Designing a minibinder against a cold shock domain-containing protein

The target is a cold shock domain-containing protein from Enterobacterales.

Target sequence, possibly one domain of the protein: MNDGFINVYNELKGFGFIRRKKGRDLIFDYKDISMPYDNFEICRDLKVEFDVVKTPKGYRAINIRII

Starting binder sequence: EEEEEEEEIEEMETEDAGYVFVRLSKDGSLRFLRRFDEVHEEAKRALRDVDVDKQVLASGNDYVFALYAEKEEGEDLEEIRRIMRSIIERHLRQ

Structure prediction before any mutation:
């Protein structure tokens, strides 16, 4: 089960970190969030579910869903 | 030449975590990309009791290079960020 919350988000740069119960914070790109509607505002403390993948540059969160 | 003037090291923080990062174009970051492992190792040595992580995010034509640390009780997050920032800044000026 991969769930957590957005711990910090930089709106101008379009990235942030998700805090998990276990493990290091995970970096994410805003493009990997499934927006529930147009003009949805990404912000701190949103609860999320996500997948974790390993890329050549490290681990990141993808398929991020707001819960 | 022009990248020296446009680079901005930025910071984010929460109550228990500090993040220091810079966004560089992929074309202009080849030297820094090769150096970022050393940046991370230097940060770990400077902050010996702090677990410092490095992360690189490819975003469009840019990379975001980030150092991140969670503080334990009693540690000074502002000082941790200042040290991480100083290390990134020095390697950017190289």
């Amino acid at each position: 089960m991969n769930d957590g919350f957005i711990n910090v988000y930089n709106e101008l740069k379009g990235f942030g970190f998700i805090r998990r119960k276990k493990g290091r914070d995970l970096i994410f790109d805003y493009k990997d969030i499934s927006m529930p509607y147009d003009n949805f505002e990404i912000c701190r403390d949103l609860k999320v579910e996500f997948d974790v993948v390993k890329t050549p540059k490290g681990y990141r969160a993808i398929n991020i869903r707001i819960i | 030449e022009e990248e020296e003037e446009e680079e901005e090291i930025e910071e984010m923080e929460t109550e228990d975590a500090g993040y220091v990062f810079v966004r560089l174009s992929k074309d202009g970051s080849l030297r820094f990309l090769r150096r970022f492992d050393e940046v991370h190792e230097e940060a770990k040595r400077a902050l010996r009791d702090v677990d410092v992580d490095k992360q690189v995010l490819a975003s469009g034509n840019d990379y975001v290079f980030a150092l991140y640390a969670e503080k334990e009780e009693g540690e000074d997050l502002e000082e941790i960020r200042r040290i991480m920032r100083s290390i990134i800044e020095r390697h950017l000026r190289q």

All structures and outcomes here are computed predictions, unconfirmed by experiment.

1. The first design makes the edit E13F in the binder's first strand, where Glu13 only grazes target Arg44. The edit has essentially no predicted effect on binding. Phe13 merely brushes target Val8, so the position probably lies too far out for a ring to help. The starting binder remains the parent sequence, the best so far and the basis for further edits.

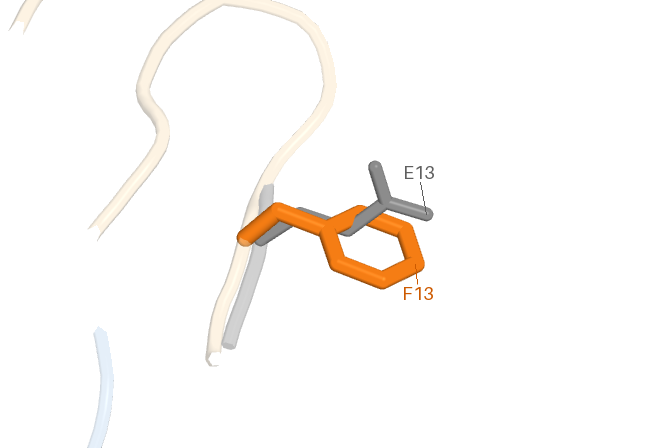
E13F, with the old side chain gray and the new one orange; target residues, blue in close-ups, are too distant to appear here. Here and below, any dashes link polar atoms that lie close in one sampled model; the description keeps to bonds found in a majority of the models.

2. In D49G/A58D/S59H/Y68H, binder Asp49 has no steady contact, Ala58 grazes target Asp29 and Arg60, Ser59 hydrogen-bonds to target Asp29, and Tyr68 rests on target Asp25. For this variant, predicted affinity rises relative to the parent sequence. His59 lies against target Asp29 and hydrogen-bonds to the backbone of target Lys13, while His68 touches target Phe17 and Asp25. Gly49 and Asp58 add no contacts. The longer reach of His59 may help, but no edit is isolated. All four are carried forward.

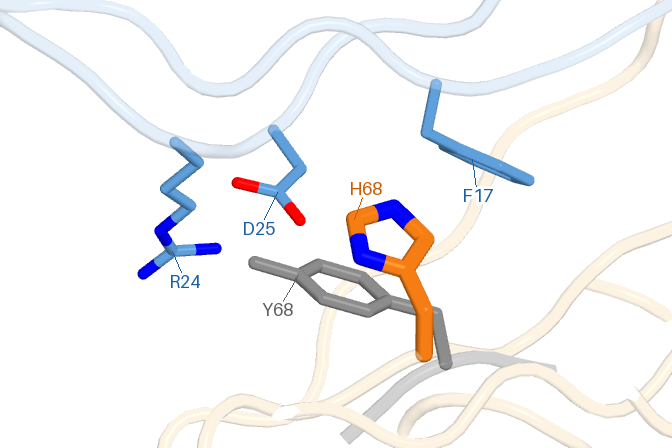
Y68H, with target Phe17, Arg24 and Asp25.

3. E15D/A17E/R23F/D53N alters two binder salt bridges, from Glu15 to target Arg44 and from Asp53 to target Arg24. Binder Ala17 makes only glancing contacts, and Arg23 sits near the like charge of target Lys13. Relative to the parent sequence, modelled binding deteriorates sharply. The binder cannot be placed reliably on the target, so contacts cannot identify the cause. The edits are dropped.

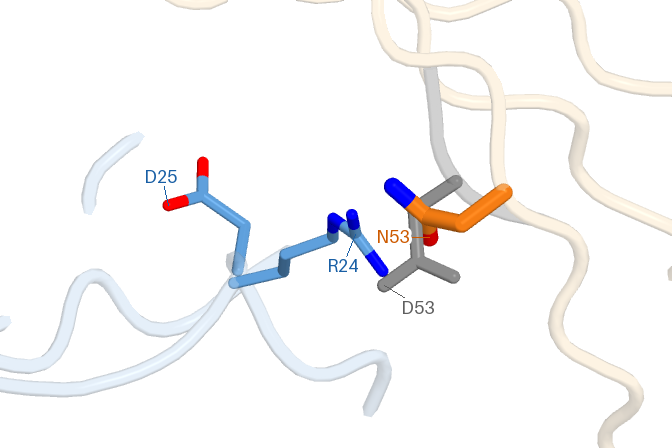
D53N, with target Arg24 and Asp25.

4. H59R replaces the binder loop histidine that touches target Asp29 and the backbone of target Lys13. Compared with the parent sequence, it produces tighter predicted binding. Arg59 keeps the backbone hydrogen bond and adds a salt bridge to target Asp29, probably because a long, positive side chain can satisfy both partners. The edit is kept.

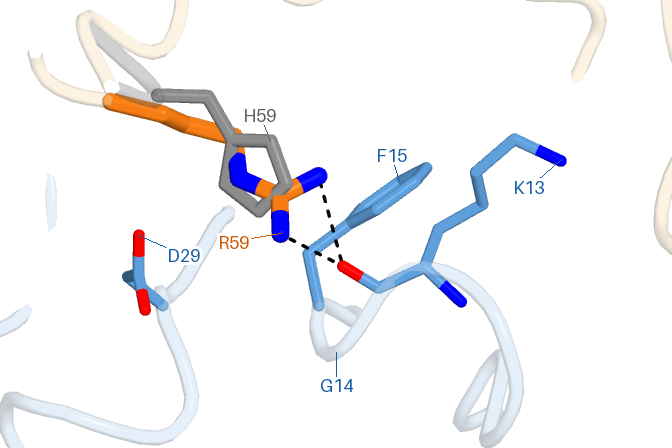
H59R, with target Lys13, Gly14, Phe15 and Asp29.

5. E15Y changes the binder loop glutamate that pairs with target Arg44. The edit is predicted to weaken binding. Tyr15 finds no steady partner, which suggests that negative charge serves this region better than an aromatic ring. Glu15 stays.

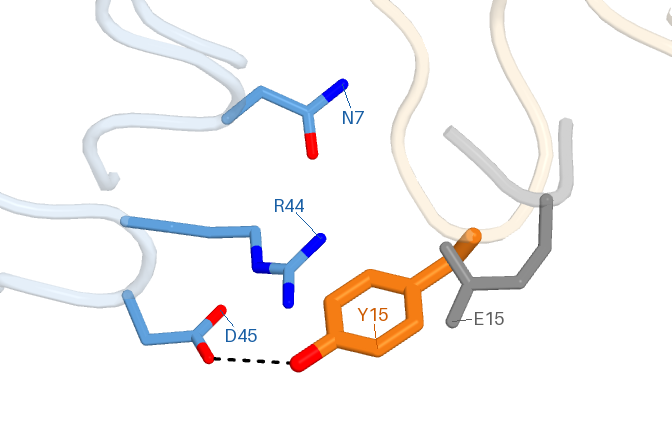
E15Y, with target Asn7, Arg44 and Asp45.

6. L33F/E70D changes Leu33, which rests on target Lys57 from the binder's second helix, and Glu70, which pairs with target Arg19 from the fourth strand. For this variant, computed affinity falls. Both new residues keep those partners, but binder Glu15 loses target Arg44 and binder Tyr63 loses target Lys57. A small shift of the interface, caused by either edit, could be responsible. Neither is kept.

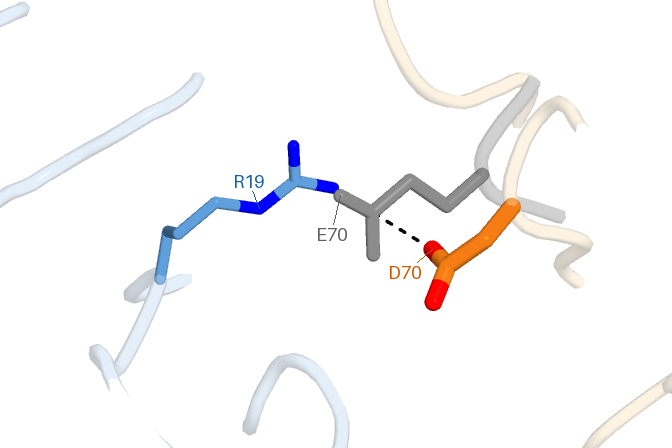
E70D, with target Arg19.

7. D53F replaces the aspartate in the binder's third strand that lies against target Arg24 and forms a salt bridge with it. Relative to the parent sequence, predicted binding deteriorates greatly. No reliable arrangement of the complex emerges. The ring may be too bulky for this site, with the lost charge possibly contributing. Asp53 stays.

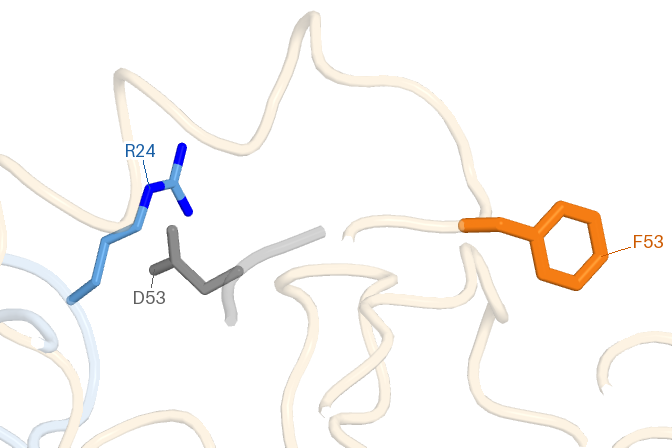
D53F laid onto the earlier design's pose, with target Arg24.

8. M12H/A17G/F21I/V56I spans three binder strands. Met12 nestles among target Val8, Asn10, Phe15 and Phe17, Ala17 skims target Asn7 and Arg19, Phe21 meets target Phe15, and Val56 meets target Lys57. Together the edits produce much looser modelled binding. His12 retains only target Val8, and Gly17 has no steady contact, while Ile21 touches both target phenylalanines and Ile56 keeps target Lys57. Poorer cover of the target's hydrophobic patch is a plausible cause, though the edits cannot be separated. All are dropped.

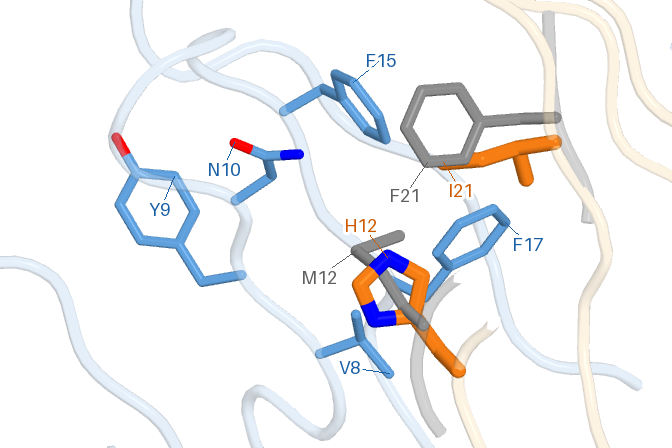
M12H/F21I, with target Val8, Tyr9, Asn10, Phe15 and Phe17.

9. H68Y restores the original residue in the binder's fourth strand, where His68 touches target Phe17 and Asp25. The edit has no appreciable effect on predicted binding. Tyr68 hydrogen-bonds to target Asp25 and gives up target Phe17, which binder Gln55 now touches. Either ring seems adequate in this setting, and the parent sequence keeps His68.

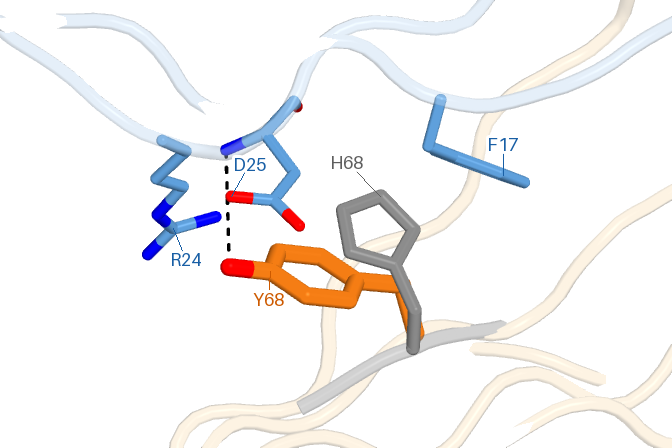
H68Y, with target Phe17, Arg24 and Asp25.

10. D16N/H68Y combines the same edit with a change to binder Asp16, a loop residue salt-bridged to target Arg19. For this variant, predicted affinity falls. Asn16 only brushes that arginine, while Tyr68 hydrogen-bonds to the backbone of target Asp25. Since H68Y alone is neutral in this parent sequence, the lost charge at position 16 is the likely cause. The pair is dropped.

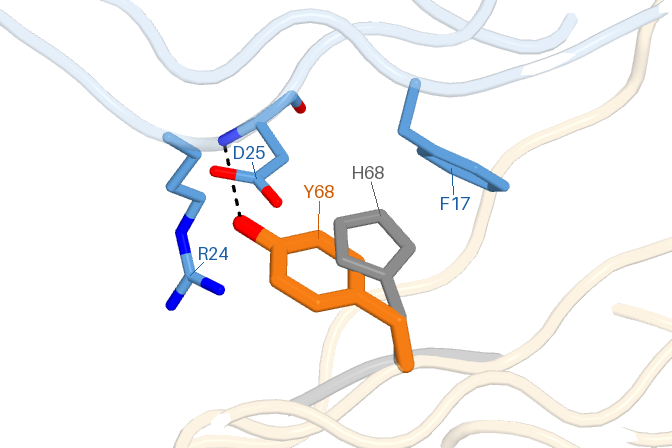
The H68Y edit of D16N/H68Y, with target Phe17, Arg24 and Asp25.

11. D53T/Q55L alters the binder's third strand, where Asp53 pairs with target Arg24 and Gln55 hydrogen-bonds to the backbone of target Asp25 and Ile27. Relative to the parent sequence, computed binding is about unchanged. Thr53 touches target Arg24 without a salt bridge, and Leu55 lies against target Phe17, Leu26 and Ile27, while binder Met12 loses both target phenylalanines. New hydrophobic contact may offset the losses. Neither edit is carried forward.

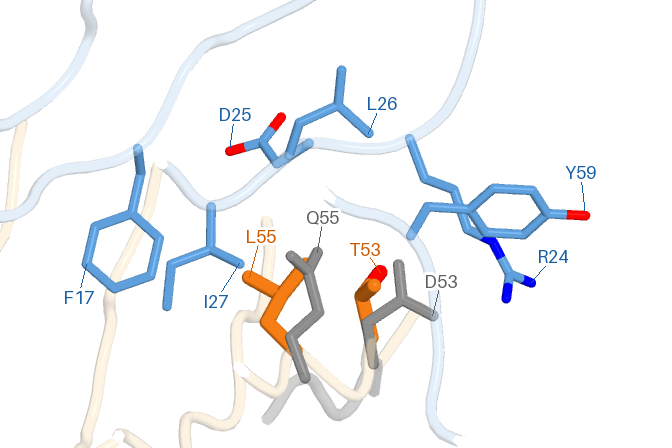
D53T/Q55L, with target Phe17, Arg24, Asp25, Leu26, Ile27 and Tyr59.

12. L30E/Q55E changes binder Leu30, a helix residue with no steady target contact, and Gln55, which touches target Leu26 and Ile27 besides making its backbone hydrogen bonds. The pair produces tighter predicted binding than the parent sequence. Glu55 loses those bonds and rests on target Phe17 and Ile27, and Glu30 finds no partner. The contacts do not clearly explain the gain or assign it to one edit. Both are kept.

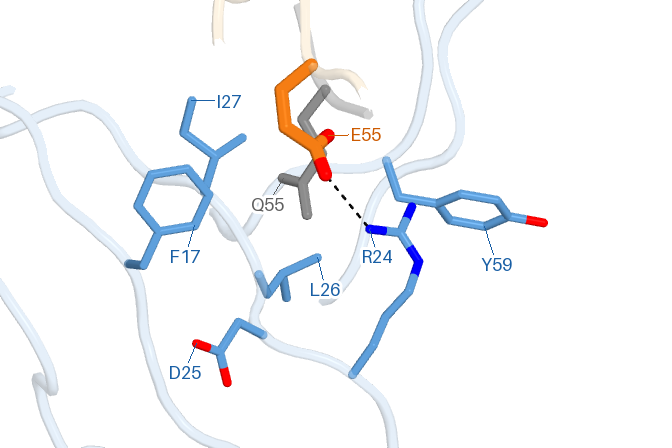
Q55E, with target Phe17, Arg24, Asp25, Leu26, Ile27 and Tyr59.

13. Y63I replaces a tyrosine in the binder's fourth strand that leans on target Lys57. The edit is predicted to improve binding. Ile63 hardly reaches the lysine, but binder Asp58 now forms a salt bridge with it, and binder Arg59 adds a hydrogen bond to the backbone of target Gly14. Removing the ring probably lets the lysine reach a charged partner. Ile63 joins the parent sequence.

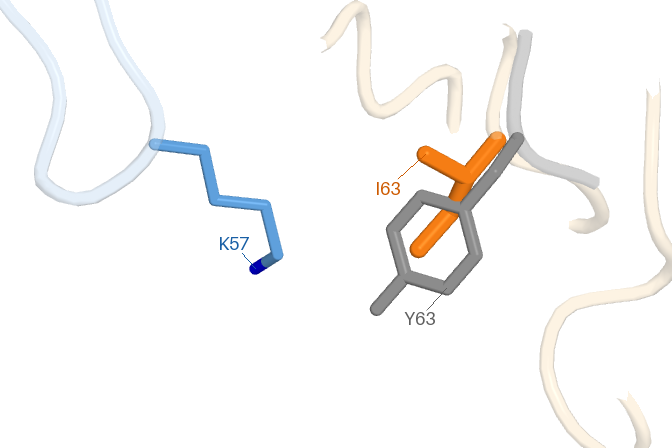
Y63I, with target Lys57.

14. E70D, now alone, shortens the binder glutamate that pairs with target Arg19. For this variant, modelled affinity falls. Asp70 keeps the salt bridge but sits near the like charge of target Asp25. Glu70 does so too in some earlier designs, though not in this parent sequence, so its extra length may give it more freedom to ease the repulsion. Glu70 stays.

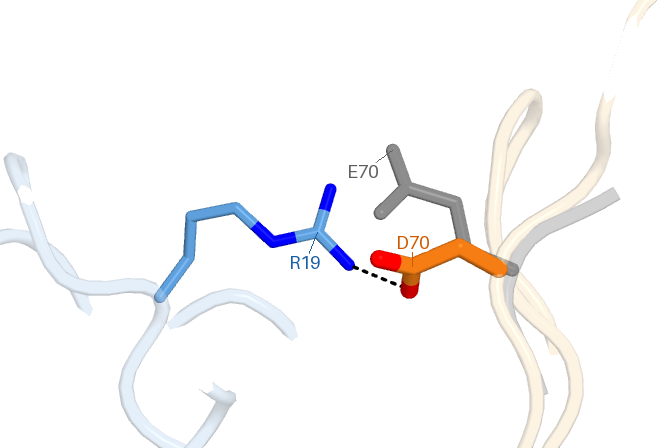
E70D as a single edit, with target Arg19.

15. E15M replaces binder Glu15, which has no steady target contact in the current parent sequence. Predicted binding deteriorates. Met15 has no partner either, and binder Leu57 loses contact with target Phe15. Local contacts do not explain the result, but together with E15Y it suggests that the acid attracts target Arg44 even without a fixed salt bridge. The edit is dropped.

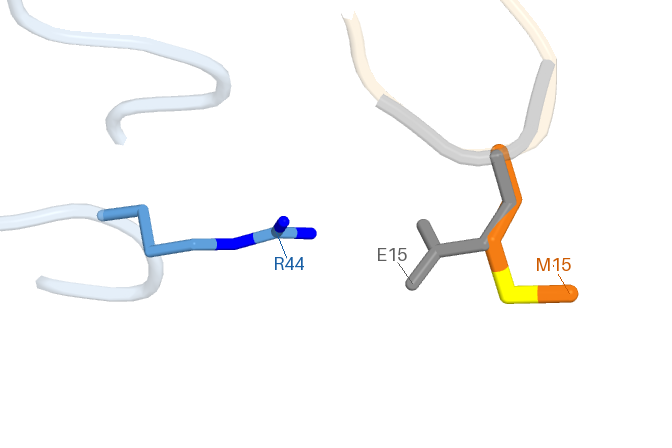
E15M, with target Arg44.

16. E13H/E15N/L57A/A66V includes binder Leu57, which sits among target Phe15, Ile27, Asp29 and Arg60. Binder Glu13 grazes target Val8, Ala66 grazes target Phe17, and Glu15 has no steady partner. The combination produces far looser predicted binding, with no dependable placement of the binder. Trimming the well-surrounded leucine may leave a gap, but the other edits, including the loss of charge at position 15, may share the blame. None is kept.

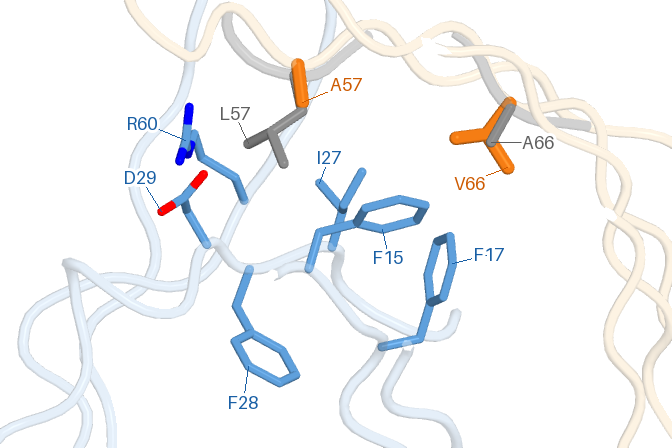
L57A/A66V, with target Phe15, Phe17, Ile27, Phe28, Asp29 and Arg60.

17. D16N/H68Y returns on the current parent sequence, where binder Asp16 pairs with target Arg19 and His68 touches target Phe17 and Asp25. The pair is predicted to weaken binding greatly. Tyr68 touches target Phe17, Arg24 and Asp25, but Asn16 again lacks the salt bridge. Extra contact at position 68 apparently cannot make up for it, and both edits are dropped.

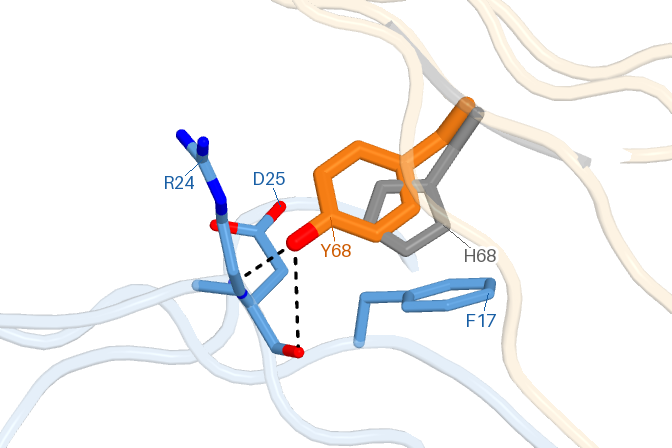
The H68Y edit of D16N/H68Y, with target Phe17, Arg24 and Asp25.

18. L33F/E70D is also applied to this parent sequence, where binder Leu33 touches target Lys57 and Glu70 pairs with target Arg19. For this variant, predicted affinity falls. Both contacts persist, and Asp70 again approaches target Asp25. Since E70D alone is unfavorable, it may account for the result without any harm from Phe33. Neither edit is kept.

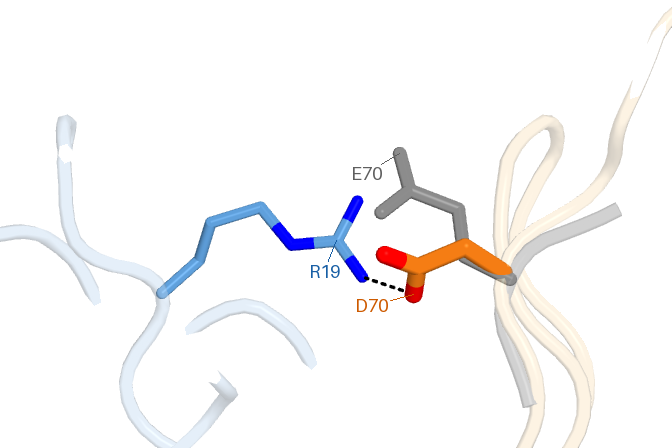
The E70D edit of L33F/E70D, with target Arg19.

The best design overall is design 13. It carries L30E/D49G/Q55E/A58D/S59R/Y63I/Y68H relative to the start, has a confidently modelled interface, and is predicted to bind far better than the starting binder.

Final binder sequence: EEEEEEEEIEEMETEDAGYVFVRLSKDGSERFLRRFDEVHEEAKRALRGVDVDKEVLDRGNDIVFALHAEKEEGEDLEEIRRIMRSIIERHLRQ

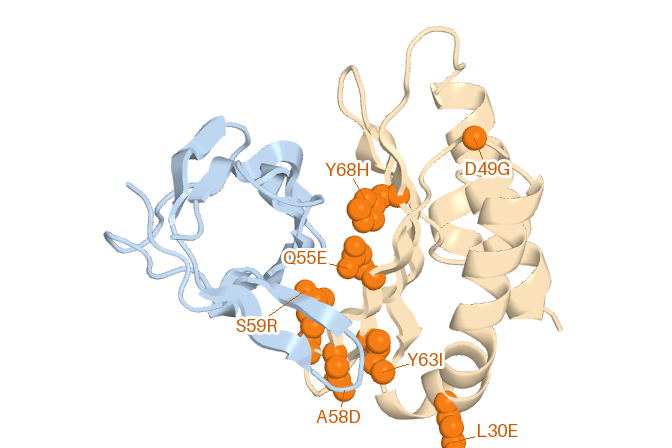
The final complex, with the target pale blue, the binder pale orange and the side chains that differ from the start as orange spheres.

The predictions favor a binder whose strands cover the target's Val8, Phe15, Phe17 and Ile27 with hydrophobic and aromatic side chains. Binder Met12, Tyr19, Phe21, Leu57 and Val64 provide that cover, although none is tested alone. Beside them, position 68 accepts histidine or tyrosine, and Glu55 is favored in combination with Glu30.

Around this patch, the predictions favor complementary charges with suitable reach. The clearest gains come from binder Arg59, which spans target Asp29 and the backbone of target Lys13 and Gly14, and from binder Ile63, which appears to leave room for binder Asp58 to pair with target Lys57. Binder Asp16 and Glu70 suit target Arg19, and binder Glu15 is preferred near target Arg44.

The changes to avoid in the binder, by these predictions, are removing the charge at position 15 or 16, shortening Glu70, and placing a bulky ring at position 53. Combinations that replace Met12 and Phe21 or trim Leu57 also fare very poorly, so the hydrophobic center is best preserved while the charges around it are adjusted.